Shaping an antibody Fv against a plasmid maintenance antidote protein

The starting design is an antibody Fv directed at the plasmid maintenance system antidote protein from Bacillota. All structures and outcomes here are computed predictions, with no experimental confirmation.

Target: MKNDISDFGKEIKIRLIQLNMTQRALAKKIGVSENYLTDIVNGRRSGIKYRAAITSVLYKENIEDRIRIV

Starting design: VH: EVKLQESGGGLVQPGGSMKLSCVASGFNITNSFLSWVRQSPEKGLEWVAEILNEKPSYATHYAESVKGKFIISRDDSKSRLYLQMNSLRAEDTGIYYCVLDDPELQVMSYWGQGTSVTVSS VL: DIQLTQSPAFMAASPGEKVTITCSVSSSVSSMEIHWYQQKSETSPKPWIYGASNLASGVPVRFSGSGSGTSYSLTISSMEAEDAATYYCQQDDDYPFTFGGGTKLEIK

Backbone model:
Amino acid sequence: MKNDISDFGKEIKIRLIQLNMTQRALAKKIGVSENYLTDIVNGRRSGIKYRAAITSVLYKENIEDRIRIV
Amino acid sequence: EVKLQESGGGLVQPGGSMKLSCVASGFNITNSFLSWVRQSPEKGLEWVAEILNEKPSYATHYAESVKGKFIISRDDSKSRLYLQMNSLRAEDTGIYYCVLDDPELQVMSYWGQGTSVTVSS
Amino acid sequence: DIQLTQSPAFMAASPGEKVTITCSVSSSVSSMEIHWYQQKSETSPKPWIYGASNLASGVPVRFSGSGSGTSYSLTISSMEAEDAATYYCQQDDDYPFTFGGGTKLEIK
């Protein structure tokens, strides 16, 4: 059960594609190892400490990118 | 070598306040989540509070028994963790440990020696 | 809240005996979020087993951990005098993080 991609893990993967962002880049933005983030995505860890930060990155407009485009 | 040293414990009357401090050496605490865990004969080990680091959000979390009474904070430039304890009661008596998570494993890997807090009239 | 119930609360074992300590969890948790700590008299807890089955650095190979869901255990294949301590399980699957009540293990 915990080895299946969780609903939260599916959400992360879909949103990364929409943002053209790698899982490695997400891990760097939230300050977690890439392996730990993979465990969250695959449901091996709950990821409770990181859920708010992950949601913020995936659904927050990137002001730095907007400034650079302009 | 990671070392954690708590201070600030002692005897306090019910309703009183106390601030615990923890200094870390041999490690850059900016990479880690920090916690306080207390221990008493009656309740054993009890997680008290956690403060995350900058890169998720510096979010804080508290045990229900201390929410609204205790304030966890950190000063990364001084390698320090704090616990402000207010409205203390007898059930807050115990040994308070400073705890540093391993940043890769996210497990309570490094514990200080503890500081004793006694709430008694 | 996720409650952890350890059994037994106290046990004594002779040198060379196999020891098993259990941790029962009130709801299913990820095994990567179950950890064990050893605490000796007058000292702070030390990480001992993390993620149910991974030995912390310096832990003798006679120790092992296993389990999933709601049932976890710590096993010592052959008891030694230095293993006398109190052992705690802990979960960080969900807030608030919680500990078991401990198992005090003595040498006969």

Antibody residues are marked HC (heavy chain) or LC (light chain), and unmarked residues belong to the target. Numbering is sequential along each chain.

The Fv sits over two basic target residues. Lys49 forms salt bridges with HC Glu50 and HC Asp101 and lies against HC Phe33 and LC Phe97, while Arg45 meets CDR-L1. The heavy chain also covers Tyr36 and Tyr50, and CDR-L3 reaches Ser46 and Ile48.

1. The first candidate has tyrosine in place of HC Leu52, phenylalanine in place of HC Gln106 and serine in place of LC Tyr95. The original leucine grazes Lys49, the glutamine touches Tyr36 and hydrogen-bonds to Tyr50, and the tyrosine rests on Ile48. Benchmarked against the starting design, the candidate ranks far lower for predicted binding, and no reliable pose emerges. Uncovering Ile48 may contribute, but the three effects cannot be separated.

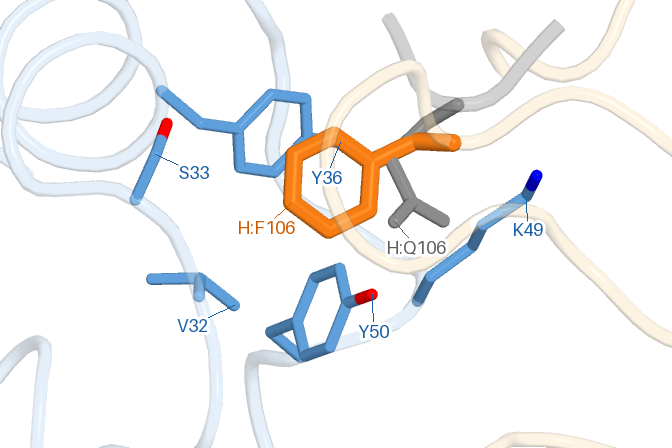
Phenylalanine in place of HC Gln106 near Tyr36 and Tyr50, with the old side chain gray, the new one orange and target residues blue. Here and below, any dashes link polar atoms that lie close in one sampled model; the text counts only contacts that most of the models share.

2. This candidate puts alanine in place of HC Pro56, which touches Tyr50, with leucine in place of LC Ser30 and isoleucine in place of LC Glu33, both beside Arg45. The glutamate forms a salt bridge with Arg45 and hydrogen-bonds to the Ser46 backbone. Relative to the starting design, the set is predicted to strongly disfavor complex formation. Its placement is uncertain, though one plausible cost is that isoleucine can make neither polar bond.

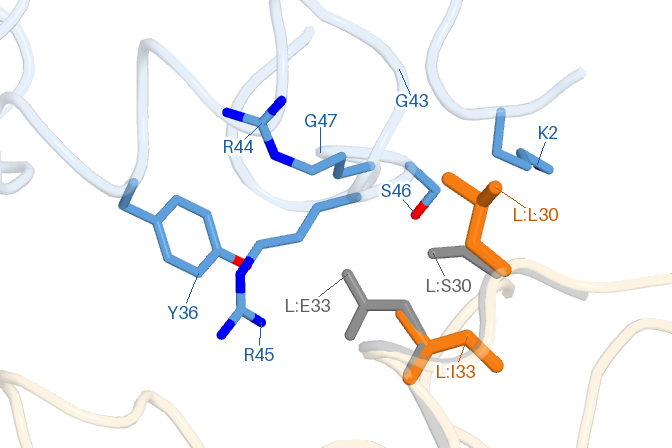
Leucine in place of LC Ser30 and isoleucine in place of LC Glu33, overlaid on the earlier pose near Arg45 and Ser46.

3. Aspartate goes in place of HC Lys55, a CDR-H2 residue lying against Gly31. This form is expected to grip the target less tightly than the starting design. It has no dependable pose, and the lysine's contact does not explain the loss.

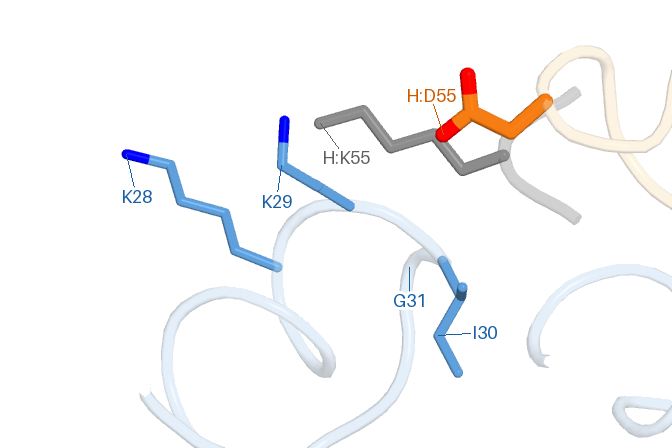
Aspartate in place of HC Lys55, overlaid on the earlier pose near Lys28, Lys29 and Gly31.

4. Leucine goes in place of HC Asp101, the CDR-H3 salt-bridge partner of Lys49. The modelled interface becomes neither clearly stronger nor weaker, so the starting design stays. Leucine only brushes Lys49, suggesting that this bridge is dispensable here, perhaps because HC Glu50 also pairs with the lysine.

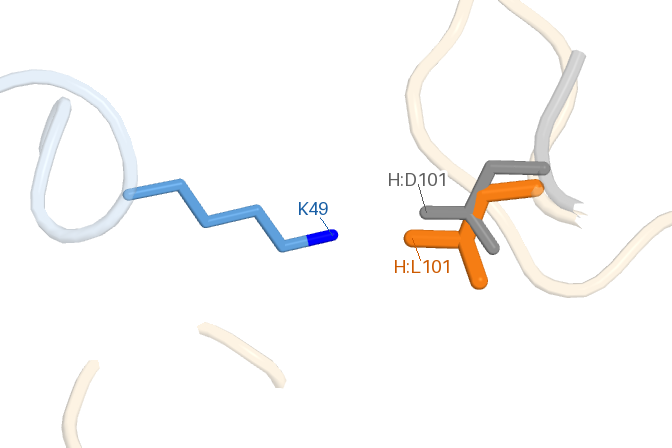
Leucine in place of HC Asp101, beside Lys49.

5. Valine goes in place of HC Gln106, the CDR-H3 residue that touches Tyr36 and hydrogen-bonds to Tyr50. Against the starting design, this candidate ranks higher for predicted binding and becomes the best design so far. Valine lies against Tyr36 and Lys49, and its backbone hydrogen-bonds to Arg45. LC Asp92 gains a salt bridge to Arg45, and LC Met32 a backbone-to-backbone hydrogen bond with Arg44. The compact side chain probably lets the neighboring loops settle around Arg45.

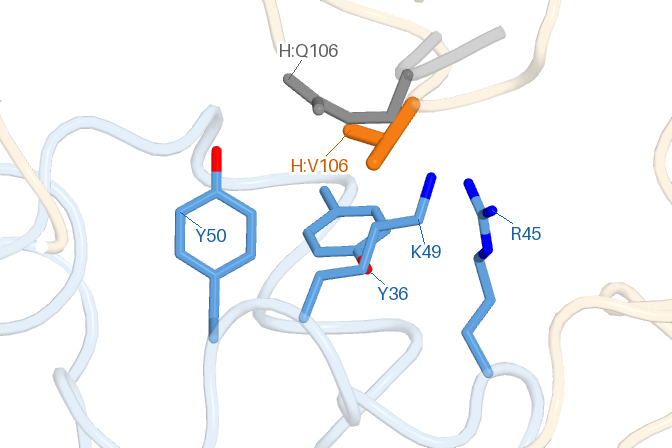
Valine in place of HC Gln106, among Tyr36, Arg45, Lys49 and Tyr50.

6. This candidate has arginine in place of HC Pro56, threonine in place of LC Ser30 and asparagine in place of LC Asp93. The proline now touches Tyr50 and Ala53, the serine meets Arg45, and the aspartate's backbone bonds to Ser46. Relative to the best design so far, the trio is predicted to disfavor complex formation sharply. No trustworthy pose results, although an arginine near Lys49 could bring charge repulsion.

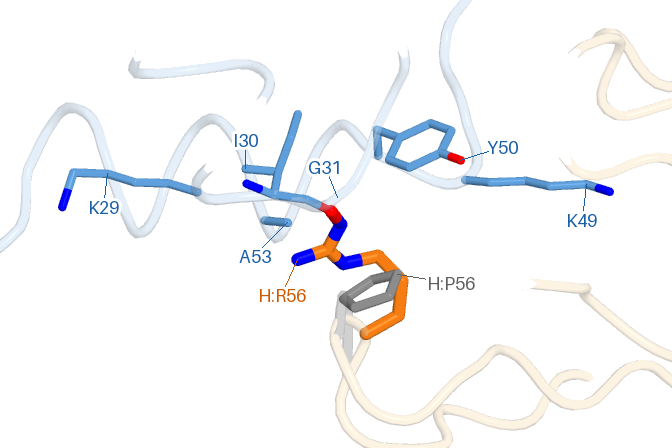
Arginine in place of HC Pro56, near Lys49, Tyr50 and Ala53.

7. Aspartate goes in place of LC Glu33, which holds Arg45 and the Ser46 backbone from CDR-L1. This form is predicted to grip more tightly and is carried forward. Aspartate keeps those contacts and adds a hydrogen bond to Ser46, while the HC Glu104 backbone gains one to target Ser33. The same charge on a side chain one carbon shorter seems to fit this loop better.

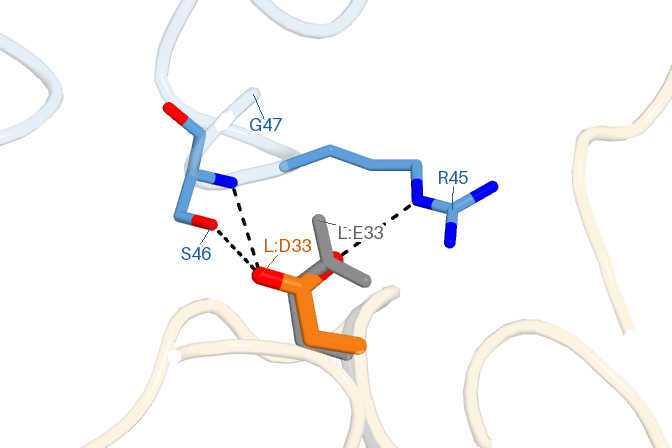
Aspartate in place of LC Glu33, beside Arg45 and Ser46.

8. Leucine goes in place of HC Pro56, which rests on Tyr50 from CDR-H2. Under this substitution the computed interface becomes stronger, and the leucine is kept. Its partner is still Tyr50, so the contacts leave the gain unexplained. A larger, more flexible nonpolar side chain may simply fit the ring better.

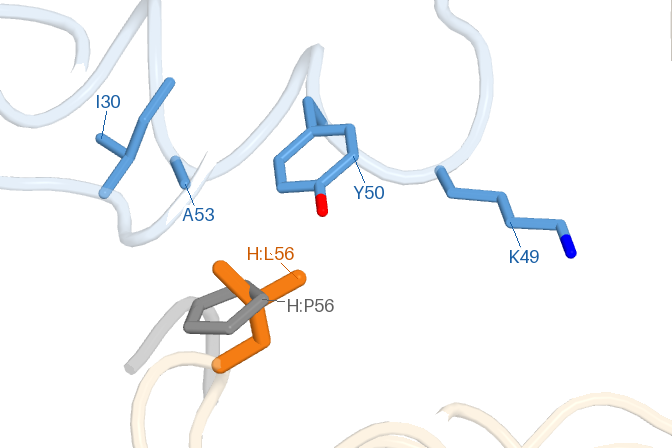
Leucine in place of HC Pro56, near Ile30, Tyr50 and Ala53.

9. This candidate has phenylalanine in place of LC Ser30, glutamine in place of LC Met32 and tyrosine in place of LC Asp93. The serine touches Arg45, the methionine contacts Asp39, Arg44 and Arg45, and the aspartate's backbone bonds to Ser46. Benchmarked against the best design so far, it ranks higher for predicted binding, and all three substitutions are kept. Phenylalanine spreads over Ser6 and Gly43 through Ser46, glutamine lies along Arg44 and Arg45 with a backbone bond to the latter, and tyrosine retains its backbone bond while covering Ile5 and Ser46. LC Asp94 also reaches Ile5. The broader coverage plausibly outweighs losing the hydrogen bonds gained in candidate 7 and the contact of HC Val106 with Lys49, though no single substitution can take the credit.

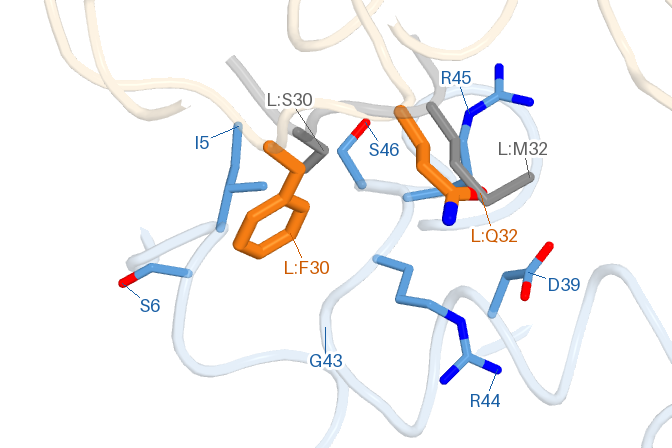
Phenylalanine in place of LC Ser30 and glutamine in place of LC Met32, near Ser6, Arg44 and Arg45.

10. Aspartate goes in place of LC Tyr95, the CDR-L3 ring on Ile48. Relative to the best design so far, this seems to disfavor complex formation in the prediction. Aspartate hardly reaches Ile48, and a new hydrogen bond from HC Lys55 to the Lys28 backbone does not compensate. A short, charged group is probably poor cover for a nonpolar side chain.

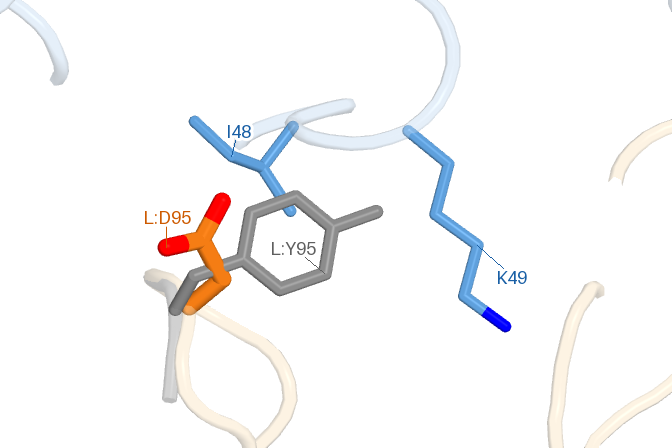
Aspartate in place of LC Tyr95, beside Ile48 and Lys49.

11. This candidate has arginine in place of HC Val106, glutamine in place of LC Asp33 and aspartate in place of LC Tyr93. The outgoing valine meets Tyr36 and Arg45, the aspartate holds Arg45 and Ser46, and the tyrosine covers Ile5 and Ser46. This form is expected to grip far less tightly. Arginine touches Tyr36 and hydrogen-bonds to Tyr50, but glutamine loses the Arg45 salt bridge and the Ser46 bond, and the new aspartate keeps only its backbone bond. Contacts with Lys49 and Ser6 also fall away elsewhere, so the damage is probably shared.

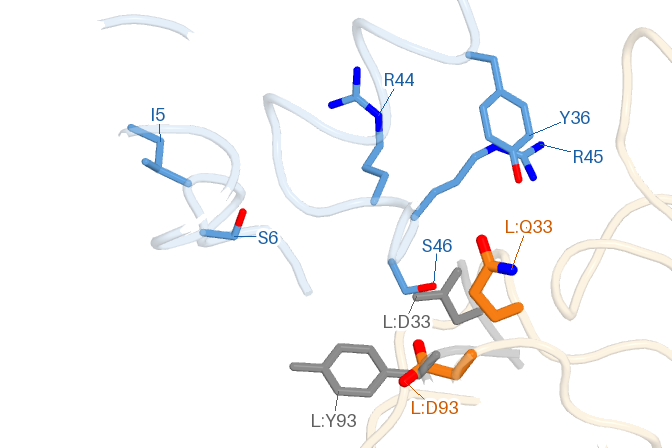
Aspartate in place of LC Tyr93 and glutamine in place of LC Asp33, near Ile5, Arg45 and Ser46.

12. Here asparagine goes in place of HC Asp101, proline in place of LC Tyr95 and leucine in place of LC Phe97. The aspartate pairs with Lys49, both rings touch Ile48, and the phenylalanine also meets Lys49. Under these substitutions the predicted interface becomes much weaker, with no reliable pose. Removing a charge and two rings together may strip too much from one patch.

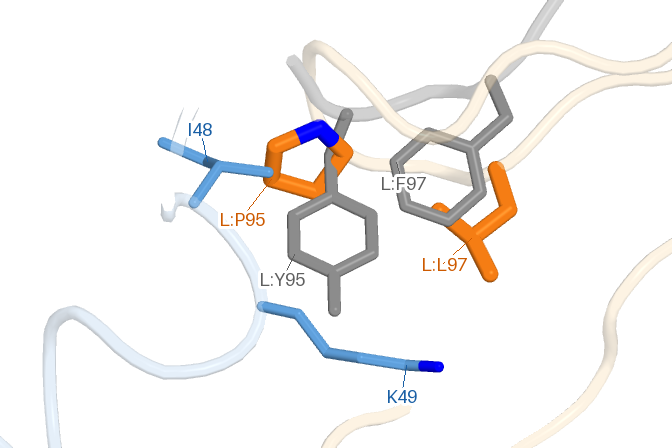
Leucine in place of LC Phe97 and proline in place of LC Tyr95, beside Ile48 and Lys49.

13. Asparagine goes in place of HC Glu104, a CDR-H3 residue that only skims target Ser33 and Tyr36. Against the best design so far, the candidate ranks lower for predicted binding. Asparagine makes no lasting contact, and Arg45 loses its salt bridge with LC Asp33 and its bonds to the backbones of HC Leu105 and LC Gln32. The glutamate may support that network indirectly, through charge or loop shape.

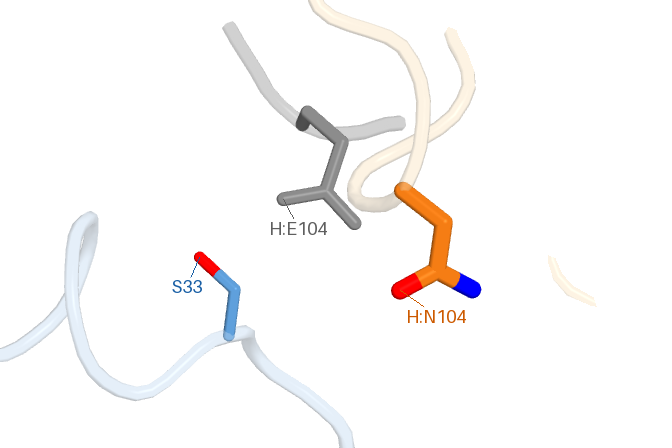
Asparagine in place of HC Glu104, near target Ser33.

14. Glycine goes in place of LC Asp33, the partner of Arg45 and the Ser46 backbone. Relative to the best design so far, this is predicted to disfavor complex formation severely. The pose is uncertain, but the likely cause is the missing carboxylate, perhaps along with a looser loop.

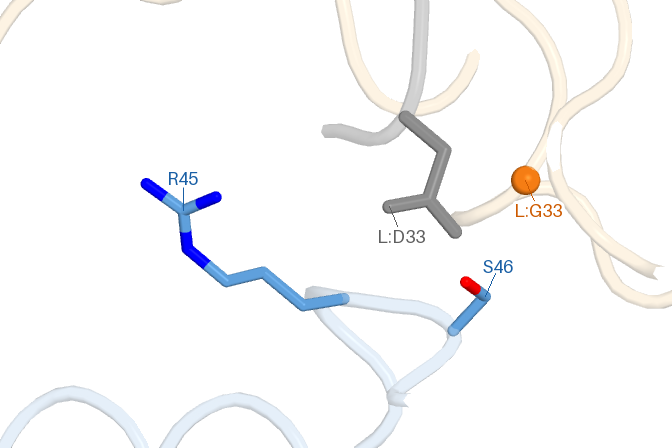
Glycine in place of LC Asp33, beside Arg45 and Ser46.

15. Leucine goes in place of LC Phe30, which spans Ser6 and Gly43 through Ser46. This form is modelled as gripping less tightly. Leucine still covers Gly43 through Arg45 but misses both serines, while HC Val106 regains Lys49. The ring's breadth seems to matter beyond its nonpolar character.

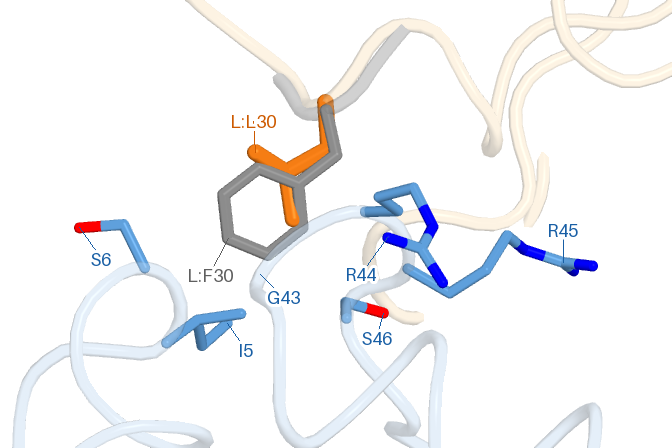
Leucine in place of LC Phe30, near Ser6 and Gly43 through Ser46.

The best design overall is candidate 9, which has a confidently modelled interface and ranks far above the start for predicted binding. It carries HC Leu56, HC Val106, LC Phe30, LC Gln32, LC Asp33 and LC Tyr93.

Final design: VH: EVKLQESGGGLVQPGGSMKLSCVASGFNITNSFLSWVRQSPEKGLEWVAEILNEKLSYATHYAESVKGKFIISRDDSKSRLYLQMNSLRAEDTGIYYCVLDDPELVVMSYWGQGTSVTVSS VL: DIQLTQSPAFMAASPGEKVTITCSVSSSVFSQDIHWYQQKSETSPKPWIYGASNLASGVPVRFSGSGSGTSYSLTISSMEAEDAATYYCQQDYDYPFTFGGGTKLEIK

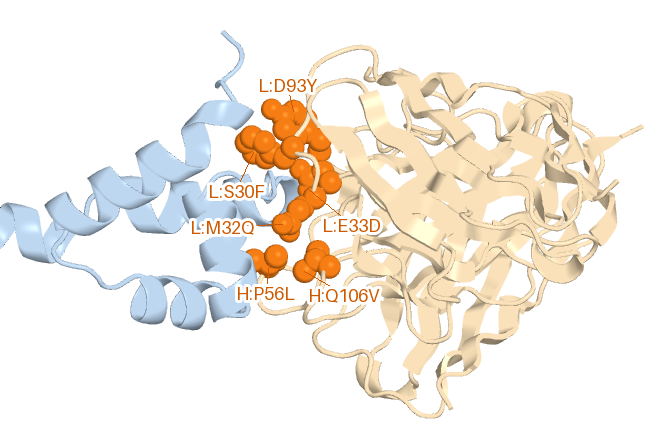
The final complex, with the target pale blue, the antibody pale orange and side chains that differ from the start as orange spheres.

The predictions favor a binder that meets Arg45 and Lys49 with acids and surrounds them with nonpolar surface. Arg45 is best served by a short acid at LC 33, supported by LC Asp92, nearby backbone groups and, apparently indirectly, HC Glu104. Lys49 sits among HC Glu50, HC Asp101, HC Phe33 and LC Phe97, although HC 101 tolerates leucine in the starting design.

Around these charges, the predictions favor aromatic rings at LC 30 and LC 95, compact valine at HC 106 and leucine at HC 56. LC Tyr93 and LC Gln32 are supported only as part of a group. The changes to avoid are removing the acid at LC 33 or HC 104, trading the LC 30 ring for leucine, and placing aspartate at HC 55 or LC 95.